Designing a nanobody against the bleomycin resistance protein

A glutamate projecting from a helix of the bleomycin resistance protein of Pseudomonadota is the landmark of this binding site. The starting nanobody surrounds it with polar, basic and aliphatic side chains, while its long CDR3 loop reaches a nearby strand. All structures and effects here come from computational prediction, not measurement.

Target sequence: MASILDTNHTSFTVSDLDRSIAFFQEVLGFEVTSKAPRAPEVIERVTGIKGARVMIAYVRGPGHSIELIEYSGPDDRTGVRPRACDTGFCHLAYDVTGLDELIEASAVHGVTAEGEIITVDQGPNAGARIVYLRDRDGITFELIEKPA

Starting nanobody, numbered sequentially along the chain: QVQLVESGGGSVQAGGSLRLSCAASGSTSSISLLGWFRQAPGKEREGVAALSRRSGKTYYADSVKGRFTVSLDNAKNTVYLQMNSLKPEDTALYYCAALVSLEGSGGRSTFEFYWGQGTQVTVSA

Here is the predicted structure of the unmutated complex.
Amino acid sequence: MASILDTNHTSFTVSDLDRSIAFFQEVLGFEVTSKAPRAPEVIERVTGIKGARVMIAYVRGPGHSIELIEYSGPDDRTGVRPRACDTGFCHLAYDVTGLDELIEASAVHGVTAEGEIITVDQGPNAGARIVYLRDRDGITFELIEKPA
Amino acid sequence: QVQLVESGGGSVQAGGSLRLSCAASGSTSSISLLGWFRQAPGKEREGVAALSRRSGKTYYADSVKGRFTVSLDNAKNTVYLQMNSLKPEDTALYYCAALVSLEGSGGRSTFEFYWGQGTQVTVSA
């Protein structure tokens, strides 16, 4: 019988692997568990992208690991920055403490708010403060600070 | 509404030291973070060191830890960057930056950066 057993990881393609690692490690407190290339033939076969070459890091956080991939080939790579209203957009959401401190630390790493910090008025999250932070590659983090 | 004026840039040989200063003026009570970013030719601007006025916490890029020290004189609204053991790769235009927390109506707030014009640091081999 076919079944889903677990969430293995979430992956992001990034423009600067060391910069992304620093944000996850120094701001979010995640642990770097590996950083290594993959064989080009394996990456090409799995992704269907001829000329693909990668350096891959894993950072372990609450829930599951994040995989960060920097491509060095093919040469025709582009950046994509969909807005939250564009189809295919995704973000990571984390419950946090110390939201203002996280916003400050994120800003030092070039990860900044796109909109306002708001306080939720109604529902199960009433009193929570919420913000979307976005890095230079368009990777978006929703930070949710529950009421104390 | 915040003006930032940097000083202290210059040329130095590797292993030398420089001290940068940034005086903040205007609506300074809303500044939550004061610090330094840098941009080398052909590279993106990166955070170097910063100090939170809310908490006193300091932030440093890994590449400068142990060599650079950020400090703040609250009475003068002036942030300093002491740069020791300078390396050629520290060569960049250094910007003072202030992260300003603004409270809006309805329990909403924003954070916005204000930037100085930059001061050049050149480290020769």

That glutamate is the target's Glu104. Each round mutates the template, meaning the best design so far.

The first round tries G107L in CDR3, where the glycine only grazes target Ile117, Ile118 and Thr119. With G107L, the binder may well bind about as before, according to the prediction. The leucine packs against target Thr119 and Asp121 and forms a backbone hydrogen bond with Thr119. These added contacts bring no evident gain, so the glycine stays.

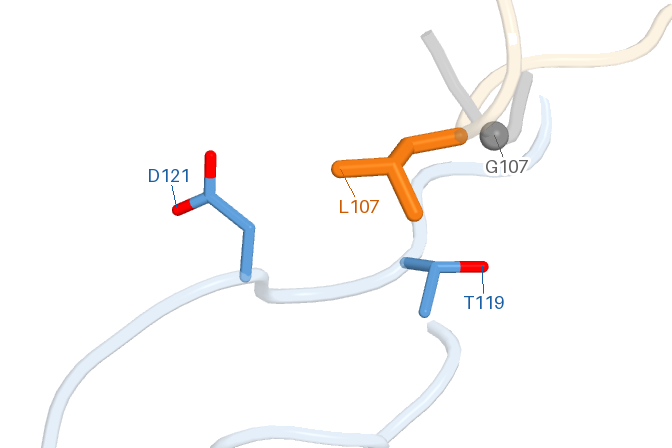
G107L beside target Thr119 and Asp121, with the old residue in gray, the new side chain in orange and target residues in blue. Each close-up shows one of several predicted models, with close polar atoms joined by dashes; some don't hold up in repeat predictions, and the text doesn't count them.

Next comes S52T/G107F/S109P. Besides Gly107, it replaces CDR2's Ser52, which hydrogen-bonds to target Glu104, and CDR3's Ser109, whose backbone pairs with that of target Ile117. Once these mutations are made, predicted binding is far looser. The variant cannot be placed reliably on the target. Proline lacks an amide hydrogen and could disrupt the backbone pairing, but its effect is not isolated.

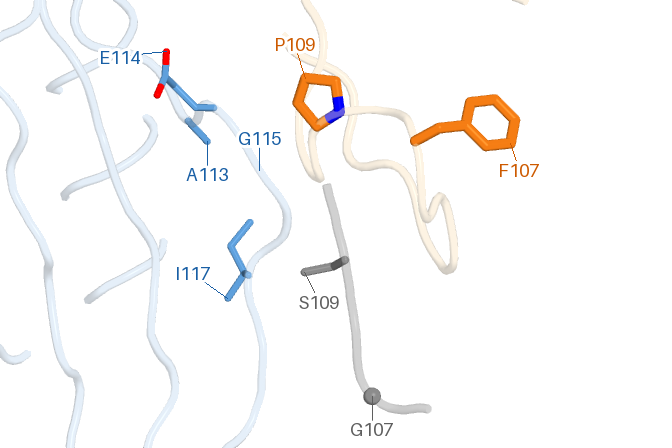
G107F and S109P overlaid on the template's pose, with target Ala113, Glu114, Gly115 and Ile117.

F113G removes a CDR3 ring that rests against target Ala107 and Thr112. The model says this weakens the interface. Glycine makes no lasting contact, so the cost probably comes from lost packing, a floppier loop, or both.

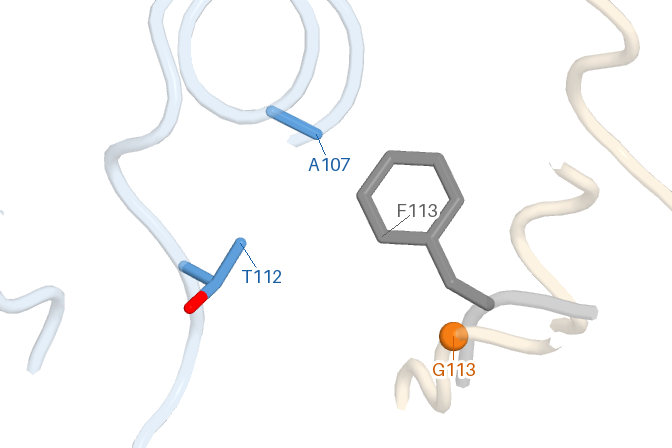
F113G with target Ala107 and Thr112.

F111Y adds a hydroxyl to the CDR3 ring lying on target Ile103 and Ile117. This variant's affinity is estimated to be higher than the template's. Tyr111 keeps that packing and gains a hydrogen bond to target Asp100. Tyrosine seems to suit a hydrophobic patch with an acidic rim, and F111Y enters the template.

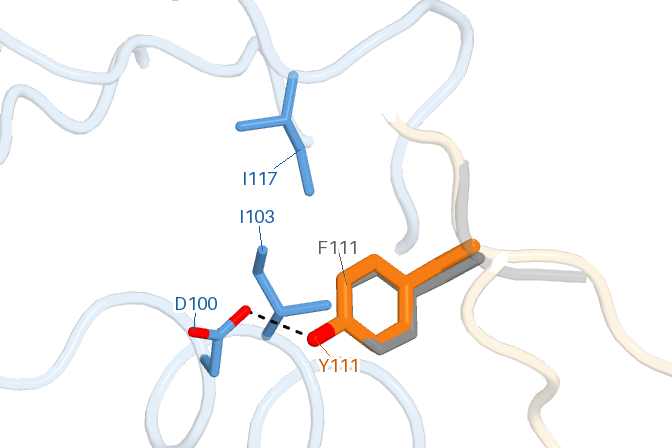
F111Y with target Asp100, Ile103 and Ile117.

R54K/S109R/Y111R replaces that tyrosine, the strand-pairing Ser109, and CDR2's Arg54, which leans on target Asp100 and forms a salt bridge with Glu104. For this binder, the computed association is strongly disfavored relative to the template. Lys54 and Arg111 both form salt bridges with target Asp100, and Arg109 keeps the backbone bond. However, target Glu104 loses its bridge and its hydrogen bond from binder Ser32, while Arg111 leaves target Ile103 and lies near the like-charged Arg129. These costs plausibly outweigh the new bridges.

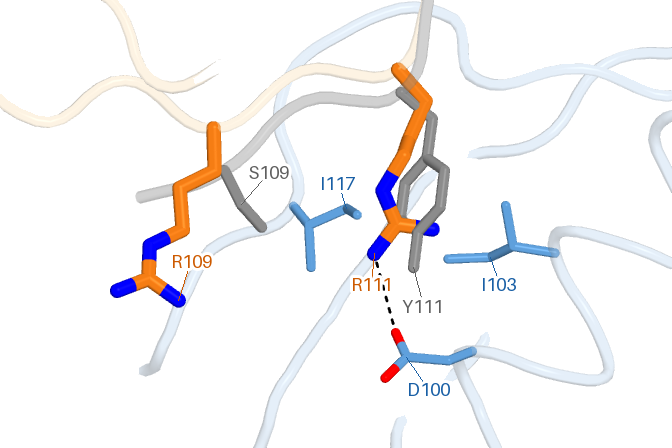
Y111R and S109R with target Asp100, Ile103 and Ile117.

S52D/Y59F/R108F changes Ser52, a partner of target Glu104, along with CDR2's Tyr59, which covers target Ala105 and Val108, and CDR3's Arg108, which lies against target Glu116 in a salt bridge. With these mutations, the binder is expected to bind far less avidly. No dependable bound structure emerges. An acid facing Glu104 and the loss of a charge pair are both reasonable suspects.

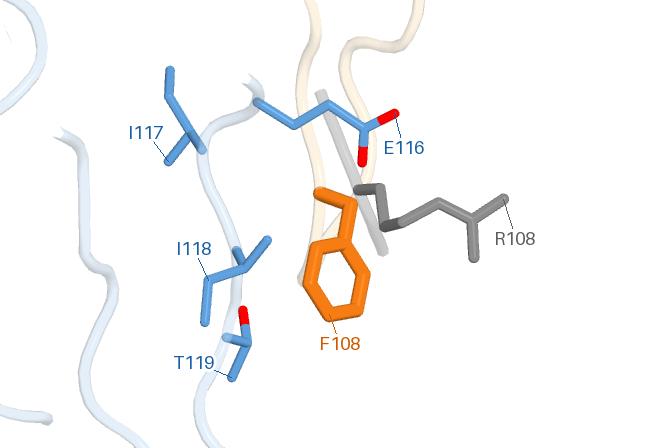
R108F overlaid on the template's pose, with target Glu116, Ile117, Ile118 and Thr119.

Y59K alone replaces the ring over target Ala105 and Val108. The model says this greatly weakens the interface. Lysine merely brushes target Glu26, Ala105 and His109, and the binder's framework Glu44 stops packing against target Arg136. A slender, charged side chain is probably a poor cover for this nonpolar stretch of helix.

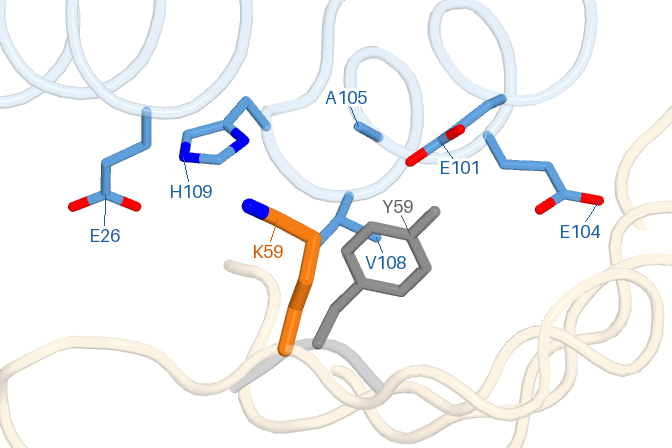
Y59K with target Glu26, Glu101, Glu104, Ala105, Val108 and His109.

A50L/R54Y/F113L alters CDR2's Ala50, which skims target Val108, together with Arg54, bridged to target Glu104, and Phe113, seated on target Ala107 and Thr112. The variant's estimated affinity is lower than the template's. Leu50 now packs against target Val108, but Tyr54 hardly reaches target Glu104, and Leu113 only grazes target Thr112. The lost salt bridge is a likely contributor, though the mutations are not separated here.

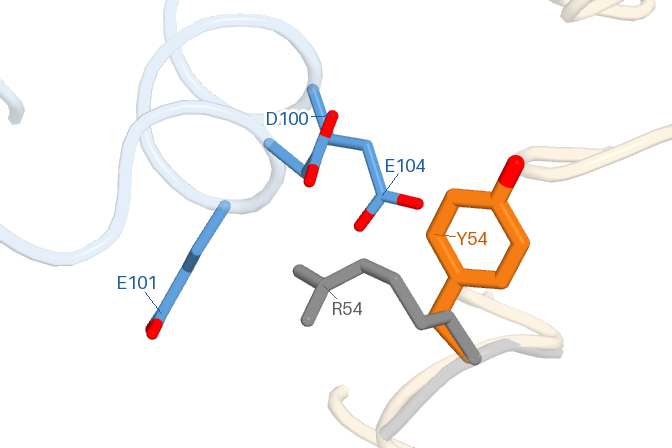
R54Y with target Asp100, Glu101 and Glu104.

S105G trims a CDR3 serine that has no stable contact with the target. For this binder, the predicted association is on par with the template. Glycine makes no contact either, which probably explains the indifference, and the serine stays.

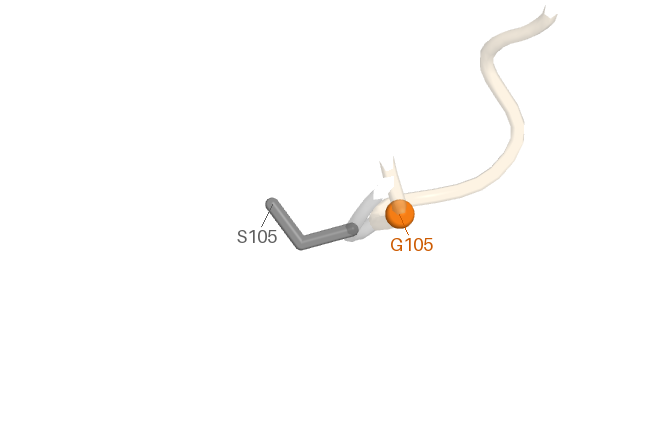
S105G, with no target residue near enough to draw.

S55T adds a methyl group to a CDR2 serine that also lacks a steady target partner. With S55T, the binder is expected to bind much as before. Threonine likewise stays clear of the target, apparently adding nothing, and is not kept.

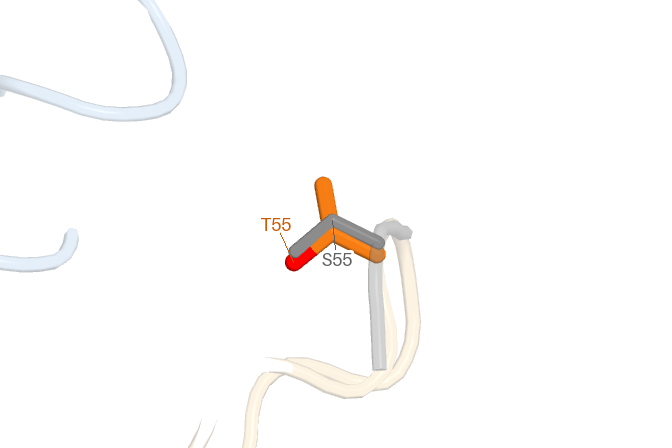
S55T, with no target residue near enough to draw.

L102E/G104L/F113L lies wholly in CDR3. The binder's Leu102 and Gly104 have no persistent target contacts, while Phe113 rests on target Ala107 and Thr112. Once these mutations are made, predicted binding is tighter, and the variant becomes the template. Glu102 remains free, Leu104 packs against target Glu116, and Leu113 only skims target Thr112. The binder's unchanged Gly107 now hydrogen-bonds through its backbone to target Thr119. New packing and a better-seated loop may explain the gain, but no single mutation can claim it.

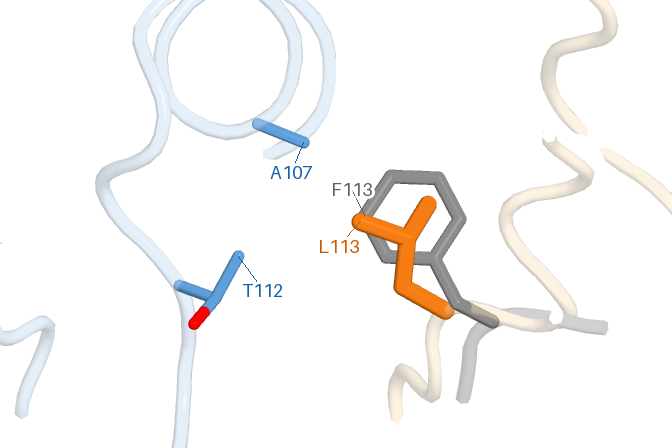
F113L with target Ala107 and Thr112.

A50K/G107N/S109G changes Ala50, at the edge of target Val108, and both Gly107 and Ser109, whose backbones bond to target Thr119 and Ile117 respectively. The model says this weakens the interface severely. It offers no trustworthy pose, so explanations are tentative: lysine may bring charge against a nonpolar surface, or the loop changes may unsettle the strand pairing.

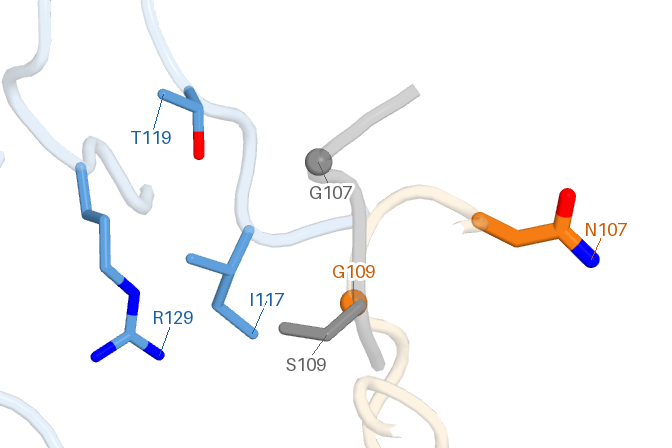
G107N and S109G overlaid on the template's pose, with target Ile117, Thr119 and Arg129.

Y111K replaces the tyrosine that bonds to target Asp100 and covers Ile103 and Ile117. Affinity is estimated to be far lower than the template's. Lysine still lies against both isoleucines, but the Asp100 bond disappears, as does the bond from binder Ser32 to target Glu104. Closer packing of Leu113 on target Thr112 does not compensate. Since phenylalanine also lacks the Asp100 bond yet supports the starting interface, the ring itself probably matters too.

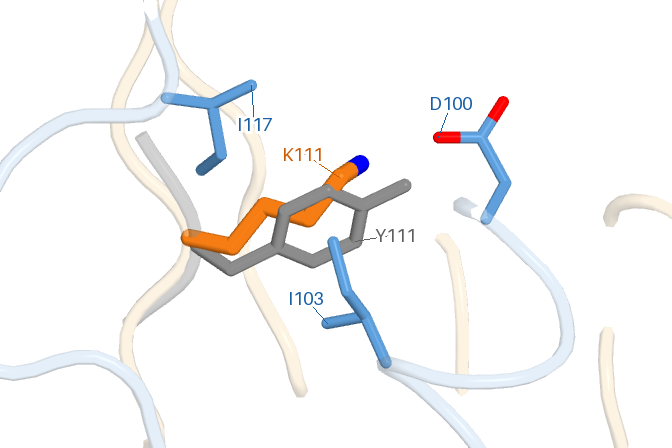
Y111K with target Asp100, Ile103 and Ile117.

S109R, now on its own, replaces the serine paired with the backbone of target Ile117. The computed association is on par with the template, which is retained. Arginine preserves the backbone bond, although it sits near the positive target Arg129. A main-chain contact can apparently tolerate this swap, suggesting that the drop with R54K/S109R/Y111R owes more to the other mutations.

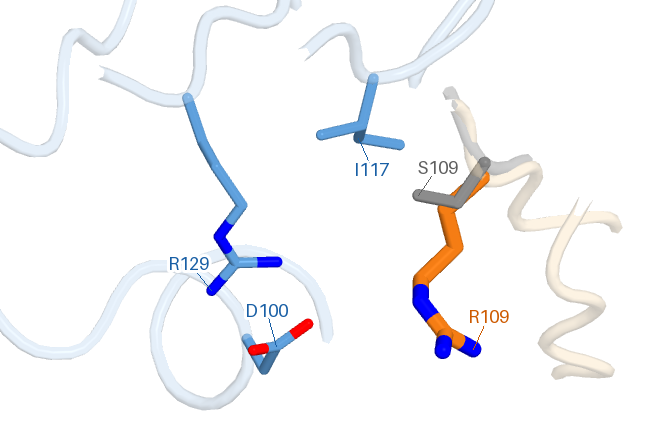
S109R with target Asp100, Ile117 and Arg129.

S32R replaces the CDR1 serine that hydrogen-bonds to target Glu104. With S32R, the binder is predicted to bind about as before, and the serine stays. Arginine scarcely meets Glu104, and binder Leu33 no longer packs against it. The Ser32 bond therefore looks dispensable, and its loss alone is unlikely to explain the earlier declines.

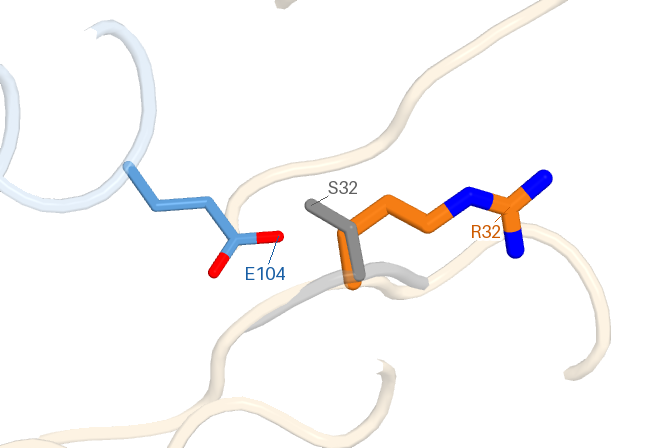
S32R with target Glu104.

L113F restores the original ring where leucine just grazes target Thr112. Once this mutation is made, modelled binding is essentially unchanged, so leucine remains. Phenylalanine regains its packing on target Ala107 and Thr112, while binder Glu44 loses its packing on target Arg136. Either hydrophobic residue seems adequate where glycine falls short, which points to L102E/G104L as the likelier source of the earlier gain.

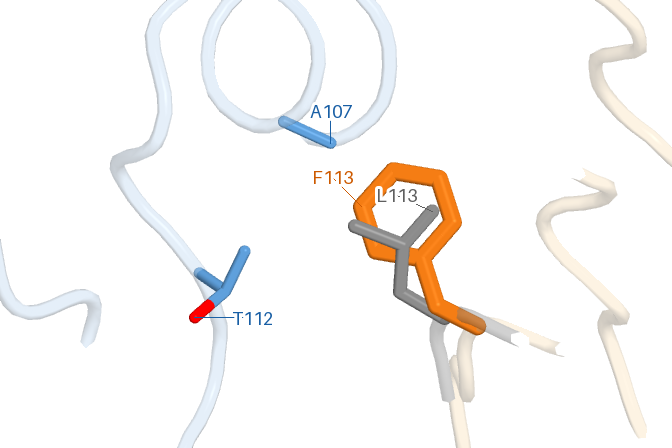
L113F with target Ala107 and Thr112.

The best design overall carries L102E/G104L/F111Y/F113L. It is predicted to bind better than the starting nanobody, with a confidently modelled interface.

Final sequence: QVQLVESGGGSVQAGGSLRLSCAASGSTSSISLLGWFRQAPGKEREGVAALSRRSGKTYYADSVKGRFTVSLDNAKNTVYLQMNSLKPEDTALYYCAALVSEELSGGRSTYELYWGQGTQVTVSA

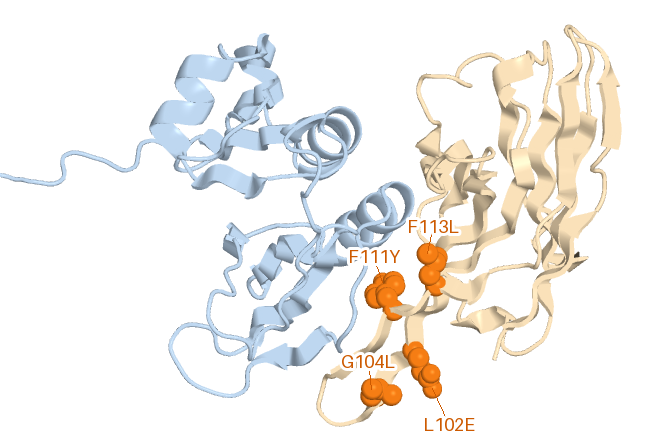
The final complex, with the target in pale blue, the binder in pale orange and side chains that differ from the start as orange spheres.

The predictions favor aromatic cover for this target's nonpolar patches: binder Tyr111 over target Ile103 and Ile117, with its hydroxyl reaching Asp100, and binder Tyr59 over target Ala105 and Val108. Lysine at either position is strongly disfavored, despite nearby acids. Binder position 113 does well with a sizable hydrophobic side chain, either leucine or phenylalanine.

The favored designs also meet the target's acids with suitable binder partners: Ser52 and Arg54 for Glu104, Lys57 for Glu101, and Arg108, joined by Leu104, for Glu116. The evidence here is less direct, since these positions change only in combination or, for Lys57, not at all. Framework Glu44, bridged to target Arg19 and Arg136, is likewise untested.

Along the target strand, the predictions favor keeping the backbones of binder residues 107 and 109 paired with Thr119 and Ile117. Proline or glycine at binder position 109, an acid at 52 and lysine at 50 deserve caution, as each appears only in a combination with much weaker predicted binding.